The target is an SH3 domain-containing protein from Leptotrichia sp. OH3620_COT-345.

Target sequence: MLKVGKIYVVSYKDGYIDVRNQADSTSQISENLLNGTQIMKYSQEGDRCYVKFPLKSGGALSKDIGYIHKSQLKK

Starting nanobody, numbered sequentially along its chain: QVQLQESGGGLVQAGGSLRLSCAASGTTLSSYSTGWYRQAPGKEREFVATILSYGSTLYADSVKGRFTISRDNAKNTVYLQMNSLKPEDTAVYYCAVRDDLYEEIKYWGQGTQVTVSS

Structure prediction before any mutation:
């Protein structure tokens, strides 16, 4: 069962961020999200946030967990 | 030493089109994400569009459907085709090269002015 997630907003100086498929900046990019995109954060380990994010088709959240650095999100 | 040279800016009437070019020397653009940012007087620089190293594209909502980014690897040049231009597109447009491993912009161009008159 998934924990209750909290909404965070993508905010980074480059105007967008990469969502990684592992908690490792060298891992595969699962998606690119524009600033202002809302994501669902479920947990955090160190500086890495475990999130679900909106799919490019819109509306639905991803089925798999993605990883975003905490500095790239704001409440 | 890396240089990014933008060109193709100018004055155009609303509804018109311009094509911006960003020619790079000292680096190979196909190894990076390359994009466009713009800054209007008194405003913060904002993201416009990027072409990712693996070829996918990403656009700010304000330009989707009007602007198209592309890359010519043989010419080491990235283009921004701007159609249906509006006065609110008036800005200095900057080319930027991003290192996706470090998730930061490494190089900026000098900028090219785009002015859209009503």
């Amino acid at each position: 069962m998934l924990k209750v997630g909290k909404i965070y907003v993508v905010s980074y100086k480059d105007g967008y961020i990469d969502v990684r498929n592992q908690a490792d900046s060298t891992s595969q990019i699962s998606e690119n999200l524009l600033n202002g995109t809302q994501i669902m954060k479920y947990s955090q380990e160190g500086d890495r946030c475990y999130v679900k994010f909106p799919l490019k088709s819109g509306g639905a959240l991803s089925k798999d967990i993605g990883y975003i650095h905490k500095s790239q999100l704001k409440k | 030493q890396v240089q990014l040279q933008e060109s193709g800016g100018g004055l155009v009437q609303a509804g018109g089109s311009l094509r911006l070019s960003c020619a790079a020397s000292g680096t190979t653009l196909s190894s990076y994400s390359t994009g466009w940012y713009r800054q209007a007087p008194g405003k913060e620089r904002e993201f416009v569009a990027t072409i990712l190293s693996y070829g996918s594209t990403l656009y700010a909502d304000s330009v989707k459907g009007r602007f198209t980014i592309s890359r010519d690897n043989a010419k080491n040049t990235v283009y921004l085709q701007m159609n249906s231009l509006k006065p609110e597109d008036t800005a200095v447009y900057y080319c930027a090269v991003r290192d996706d491993l470090y998730e930061e912009i490494k190089y900026w161009g000098q900028g090219t002015q785009v002015t859209v008159s009503s």

Every structure here is predicted, and each outcome comes from a computed assessment of the interface rather than a measurement.

Trial 1 makes Y59F in CDR2 and R98V and L101W in CDR3 of the starting design. Computed binding goes down sharply, and the variant cannot be placed reliably. In the parent, R98 forms salt bridges with target D14 and D18, L101 rests on target T26, and Y59 only grazes target L34. Valine cannot pair with those acids, a likely cost, although the edits are not separated. The parent stays.

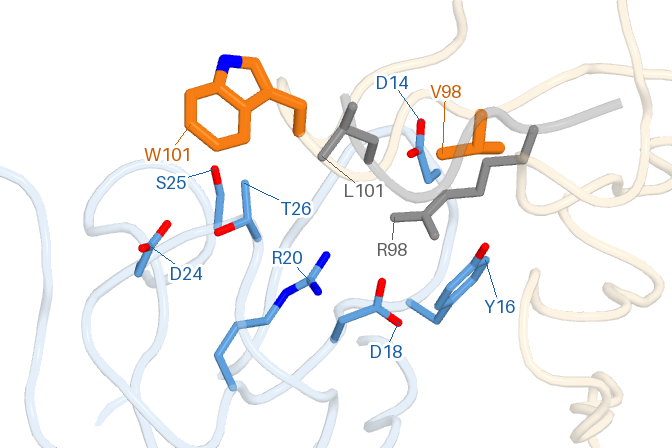
L101W and R98V near target D14, Y16, D18 and T26, with old side chains gray, new ones orange and target residues blue. Dashes in these pictures mark polar contacts in a single prediction; a bond that most other predictions lack is treated as absent in the text.

Trial 2 pairs L52Q in CDR2 with L101E. Computed binding is essentially unchanged. Binder residue 52 trades packing on target Y16 for faint contact with target D18, I29 and N32, and binder Y54 loses its hydrogen bond to that N32. E101 still lies against target T26 and adds a backbone hydrogen bond to target S25. Gains and losses may cancel, and the parent is kept.

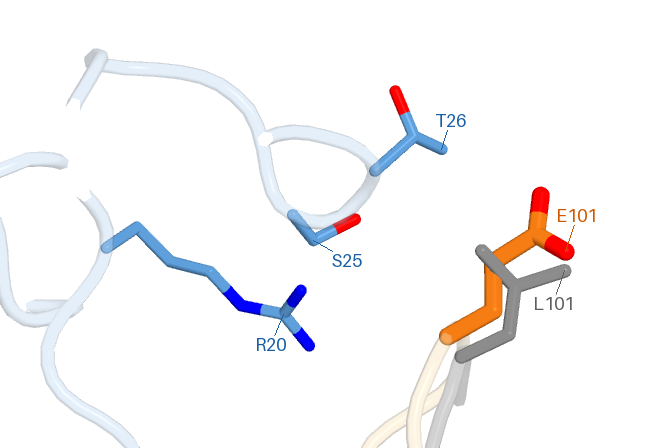
L101E with target R20, S25 and T26.

Trial 3 makes L58Y and Y59V in CDR2. The pair is predicted to destabilize the complex greatly, leaving no dependable pose. The parent's L58 packs against target Y16 and L34, where a larger, rigid ring may fit poorly, though the valine could contribute too. Neither edit is retained.

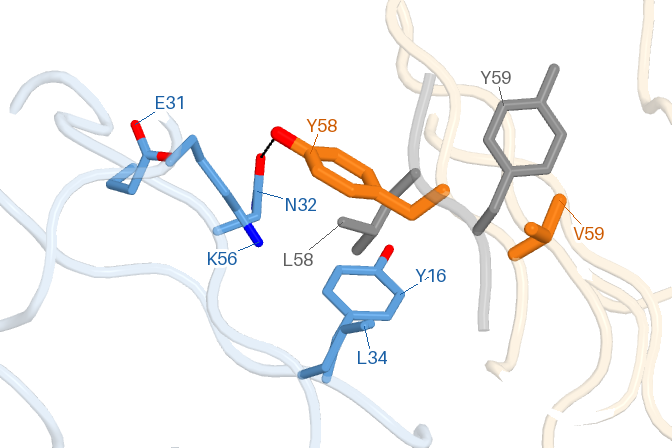
L58Y and Y59V near target Y16, N32 and L34.

Trial 4 combines L52N and Y54R in CDR2 with L101S. Computed binding goes up. Binder residue 52 leaves target Y16, residue 54 gives up its hydrogen bond to target N32 and just brushes target Q28, and framework F47 loses contact with target G15. S101 exchanges packing on target T26 for a backbone hydrogen bond to target S25. These changes are mostly losses and do not explain the gain. All three edits enter the new parent.

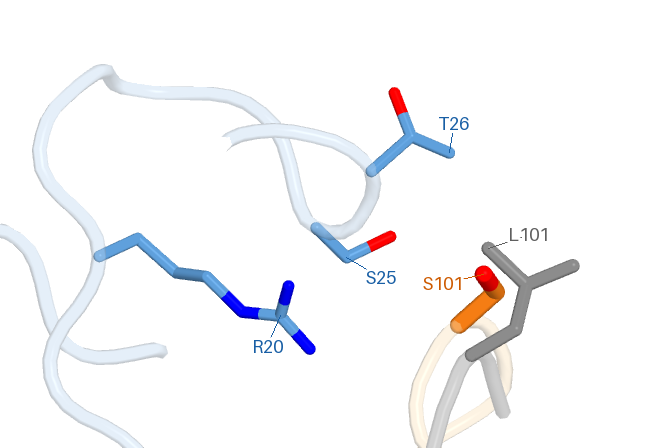
L101S beside target R20, S25 and T26.

Trial 5 makes E103W alone, in CDR3. It is predicted to stabilize the complex. The glutamate hydrogen-bonds to target Q72 but sits close to the like charge of target D18. Tryptophan keeps the backbone hydrogen bond to target Y12 and packs on target S25 and H69. Binder D100 also moves clear of target D18, though it and S101 lose backbone bonds. Meanwhile binder S33 gains a hydrogen bond to that D18, and binder T50 one to target Y16. Less repulsion and new packing plausibly both help, and W103 is carried forward.

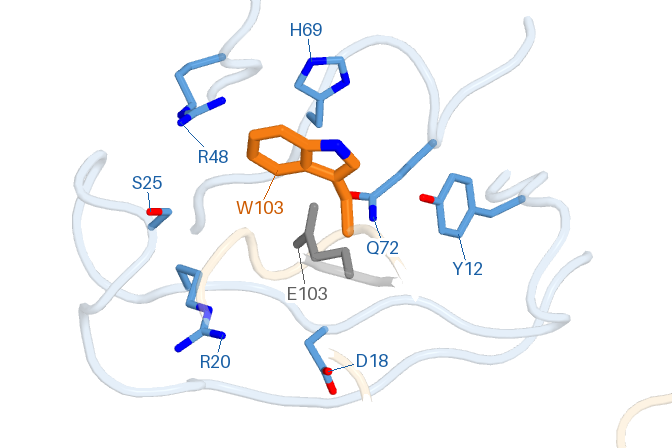
E103W among target Y12, D18, S25, H69 and Q72.

Trial 6 makes L58F and Y59M. Computed binding falls steeply, with no trustworthy placement on the target. The parent's L58 now nestles against target Y16, N32, L33 and L34. Phenylalanine is hydrophobic too, so shape may matter more than oiliness here, but position 59 again changes alongside it. The parent stands.

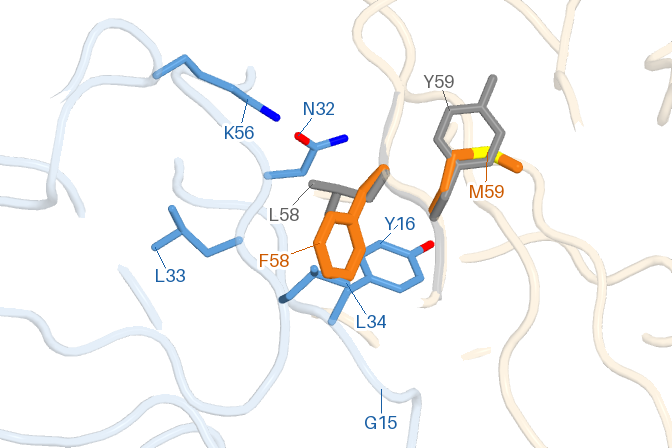
L58F and Y59M, laid onto the parent's pose, near target Y16, N32, L33 and L34.

Trial 7 introduces S33E in CDR1 with S56H and T57E in CDR2. Together they are predicted to destabilize the complex severely, and the pose becomes uncertain. In the parent, S33 hydrogen-bonds to target D18 and S56 to target E31, while the backbones of S56 and T57 bond to target N32 and K56, respectively. Glutamate at 33 would put one acid beside another, and histidine may crowd position 56. All three are dropped.

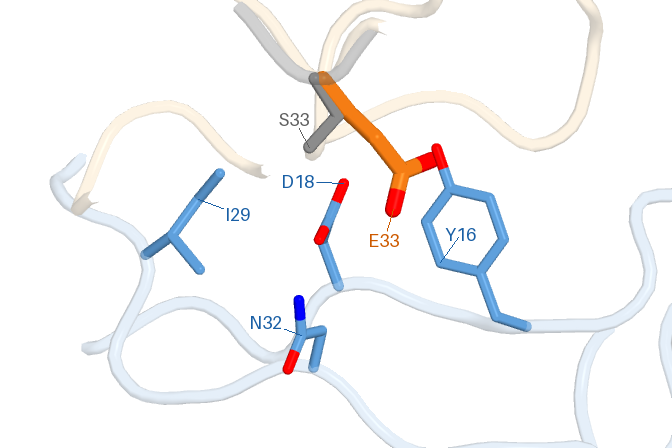
S33E, laid onto the parent's pose, near target Y16 and D18.

Trial 8 makes E104Y and I105Y in CDR3. Computed binding goes far down, and no reliable pose emerges. The parent's E104 forms a salt bridge with target K13, and its I105 packs on target D14. The tyrosines remove that charge pairing and add bulk against this target loop, either of which could be costly. The parent is unchanged.

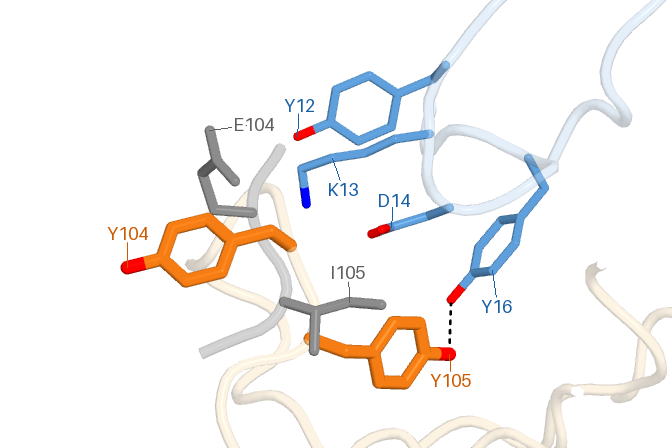
E104Y and I105Y near target Y12, K13 and D14.

Trial 9 makes D100P in CDR3. The predicted stability of the complex holds about level. D100 has a backbone hydrogen bond to target S25, whereas proline only skims target R20 and S25. Neither that bond nor the acid appears essential, but the parent keeps D100.

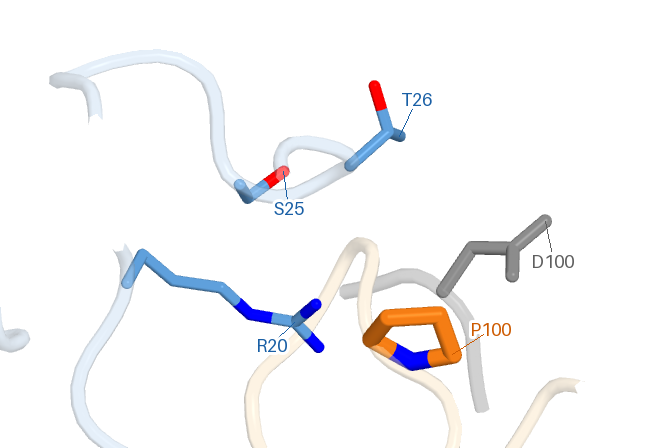
D100P beside target R20, S25 and T26.

Trial 10 combines S56T, Y59F and R98P. A large destabilization of the complex is predicted, without a credible pose. Besides bridging target D14 and D18, the parent's R98 packs on target Y16 and hydrogen-bonds to its backbone. Proline offers neither the charge nor the reach, making it a likely cause, although branching at binder position 56 could also disturb the bonds to target E31 and N32. The edits are discarded.

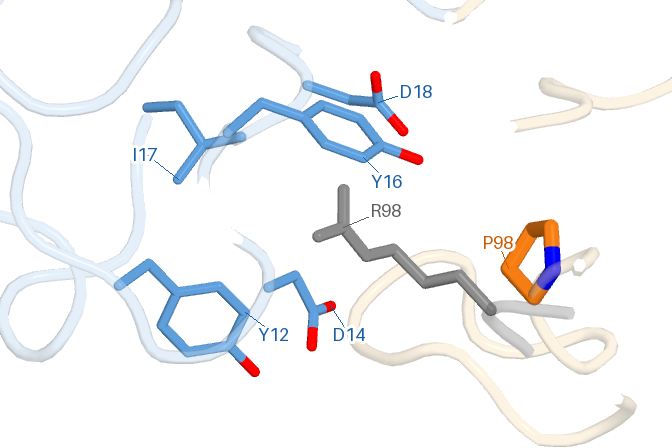
R98P near target D14, Y16 and D18.

Trial 11 makes Y59F, D100G and E104V. Computed binding goes down. Binder F59 grazes target L34 just as tyrosine does, G100 has no lasting contact, and V104 loses the salt bridge and packing with target K13. Since proline at 100 is tolerated, the lost charge pair is the likelier cost, though glycine may also loosen the loop. The parent remains.

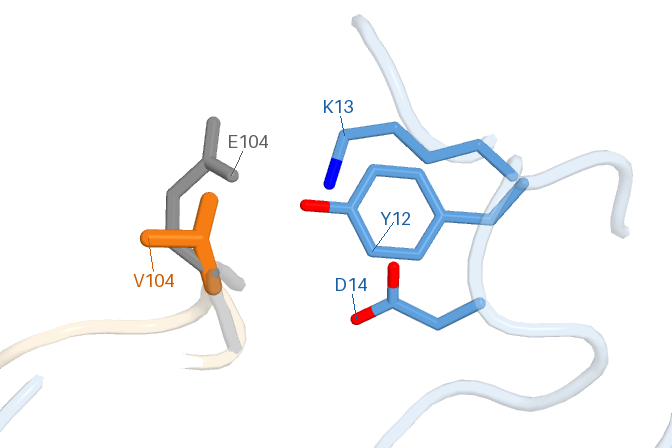
E104V with target Y12, K13 and D14.

Trial 12 pairs Y32R in CDR1 with W103D. The edits are predicted to stabilize the complex. Binder residue 32 has no persistent target contact before or after. D103 gives up the tryptophan's packing but keeps the backbone bond to target Y12, forms a salt bridge with target R20 and hydrogen-bonds to target Q72. Binder E104 gains a hydrogen bond to that Y12, and the bond to target S25 passes from binder D100 to S101. The short acid may reach R20 while avoiding the repulsion from target D18 seen with the original glutamate, but an indirect effect of R32 remains possible. Both edits join the parent.

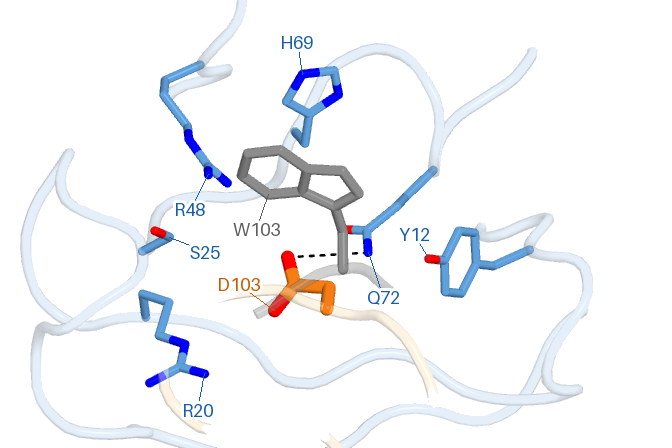
W103D among target Y12, R20, H69 and Q72.

Trial 13 makes R54Y, Y59R and D103Y. Computed binding stays about where it is. Binder residue 54 packs on target S30 either way, and residue 59 remains marginal. Y103 loses the salt bridge to target R20 but packs on target Y12, H69 and Q72 and hydrogen-bonds to target S71. Binder N52 gains hydrogen bonds as S101 and E104 lose theirs. Aromatic packing seems a workable alternative at 103, though the parent is retained.

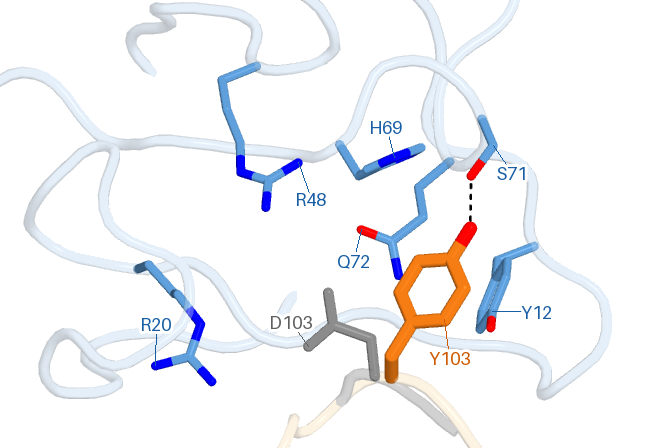
D103Y among target Y12, R20, H69, S71 and Q72.

Trial 14 makes S53L in CDR2. It is predicted to destabilize the complex. Leucine packs on target I29, which serine scarcely reaches, and binder S56 gains a hydrogen bond to target N32. The added contacts do not account for the decline, and S53 stays.

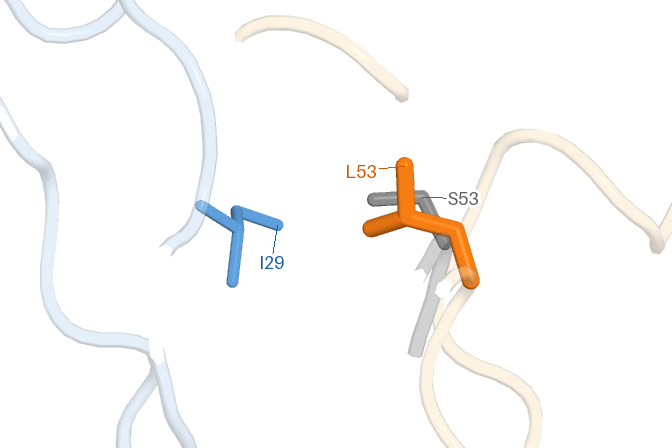
S53L beside target I29.

Trial 15 combines R54Q, L58Y and S101R. Computed binding drops a long way. Binder Y58 abandons target Y16, L33 and L34 and lies against target E31, N32 and K56, hydrogen-bonding to E31. Q54 leaves target S30, while R101 keeps the backbone bond to target S25. Despite some new bonds elsewhere, binder S33, S56 and D103 lose hydrogen bonds. The displaced ring supports the inference that leucine suits position 58, without isolating it. The parent is kept.

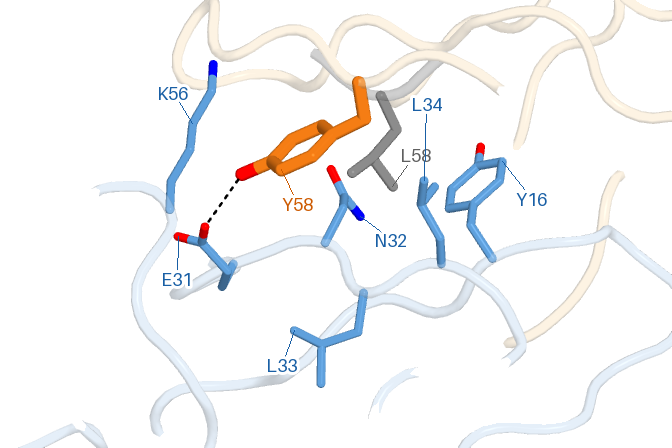
L58Y near target Y16, E31, N32, L34 and K56.

Trial 16 makes S33N, D100E and D103E. These are predicted to destabilize the complex strongly. Binder N33 still hydrogen-bonds to target D18, E100 stays peripheral, and E103 keeps the aspartate's contacts while adding a salt bridge with target R48. Elsewhere, binder S56 loses its backbone bond to target N32 and E104 its bond to target Y12, while binder N52 and I105 gain bonds. The contacts offer no clear explanation for so large a fall, and the parent stands.

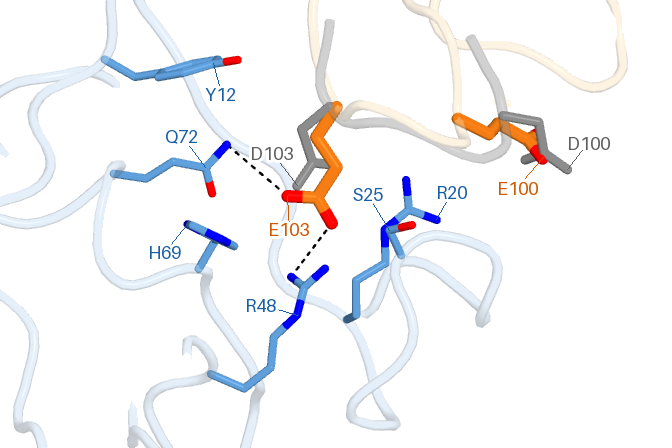
D103E and D100E near target Y12, R20, S25, R48 and Q72.

The best design comes from trial 12 and differs from the start by Y32R, L52N, Y54R, L101S and E103D. Its computed binding is far higher than the start's, and its interface is predicted with moderate confidence.

Final sequence: QVQLQESGGGLVQAGGSLRLSCAASGTTLSSRSTGWYRQAPGKEREFVATINSRGSTLYADSVKGRFTISRDNAKNTVYLQMNSLKPEDTAVYYCAVRDDSYDEIKYWGQGTQVTVSS

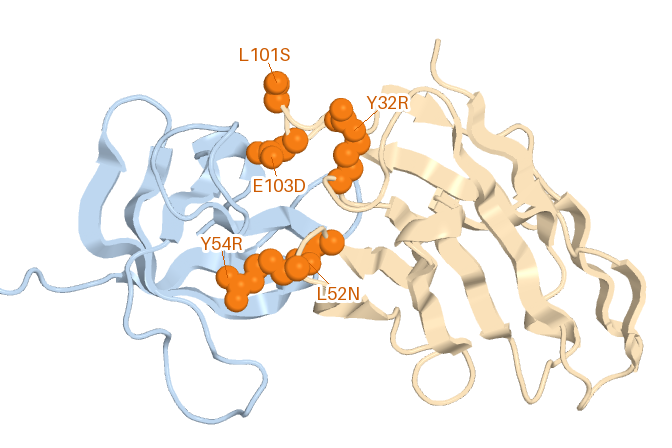
The whole final complex, with the target pale blue, the binder pale orange and side chains that differ from the start as orange spheres.

The predictions favor a binder that surrounds target Y16 and matches the nearby charges. Binder F47 and L58 cover target Y16 and L34, T50 hydrogen-bonds to that Y16, and framework Y37 holds target D14, although positions 37, 47 and 50 are never varied. Arginine at binder position 98 pairs with target D14 and D18, and glutamate at 104 pairs with target K13. Small serines at binder positions 33 and 56 hydrogen-bond to target D18 and N32. Position 103 keeps its backbone bond to target Y12 in every variant, and accepts either a short acid facing target R20 or an aromatic ring against target H69.

The predictions disfavor aromatic rings at binder position 58, loss of charge at 98 or 104, larger side chains at 33 or 56, leucine at 53, and probably acids close to target D18. Most of that evidence comes from combined edits, so individual blame is uncertain. Binder positions 54, 59, 100 and 101 appear more permissive, and extra contacts alone do not reliably raise computed binding.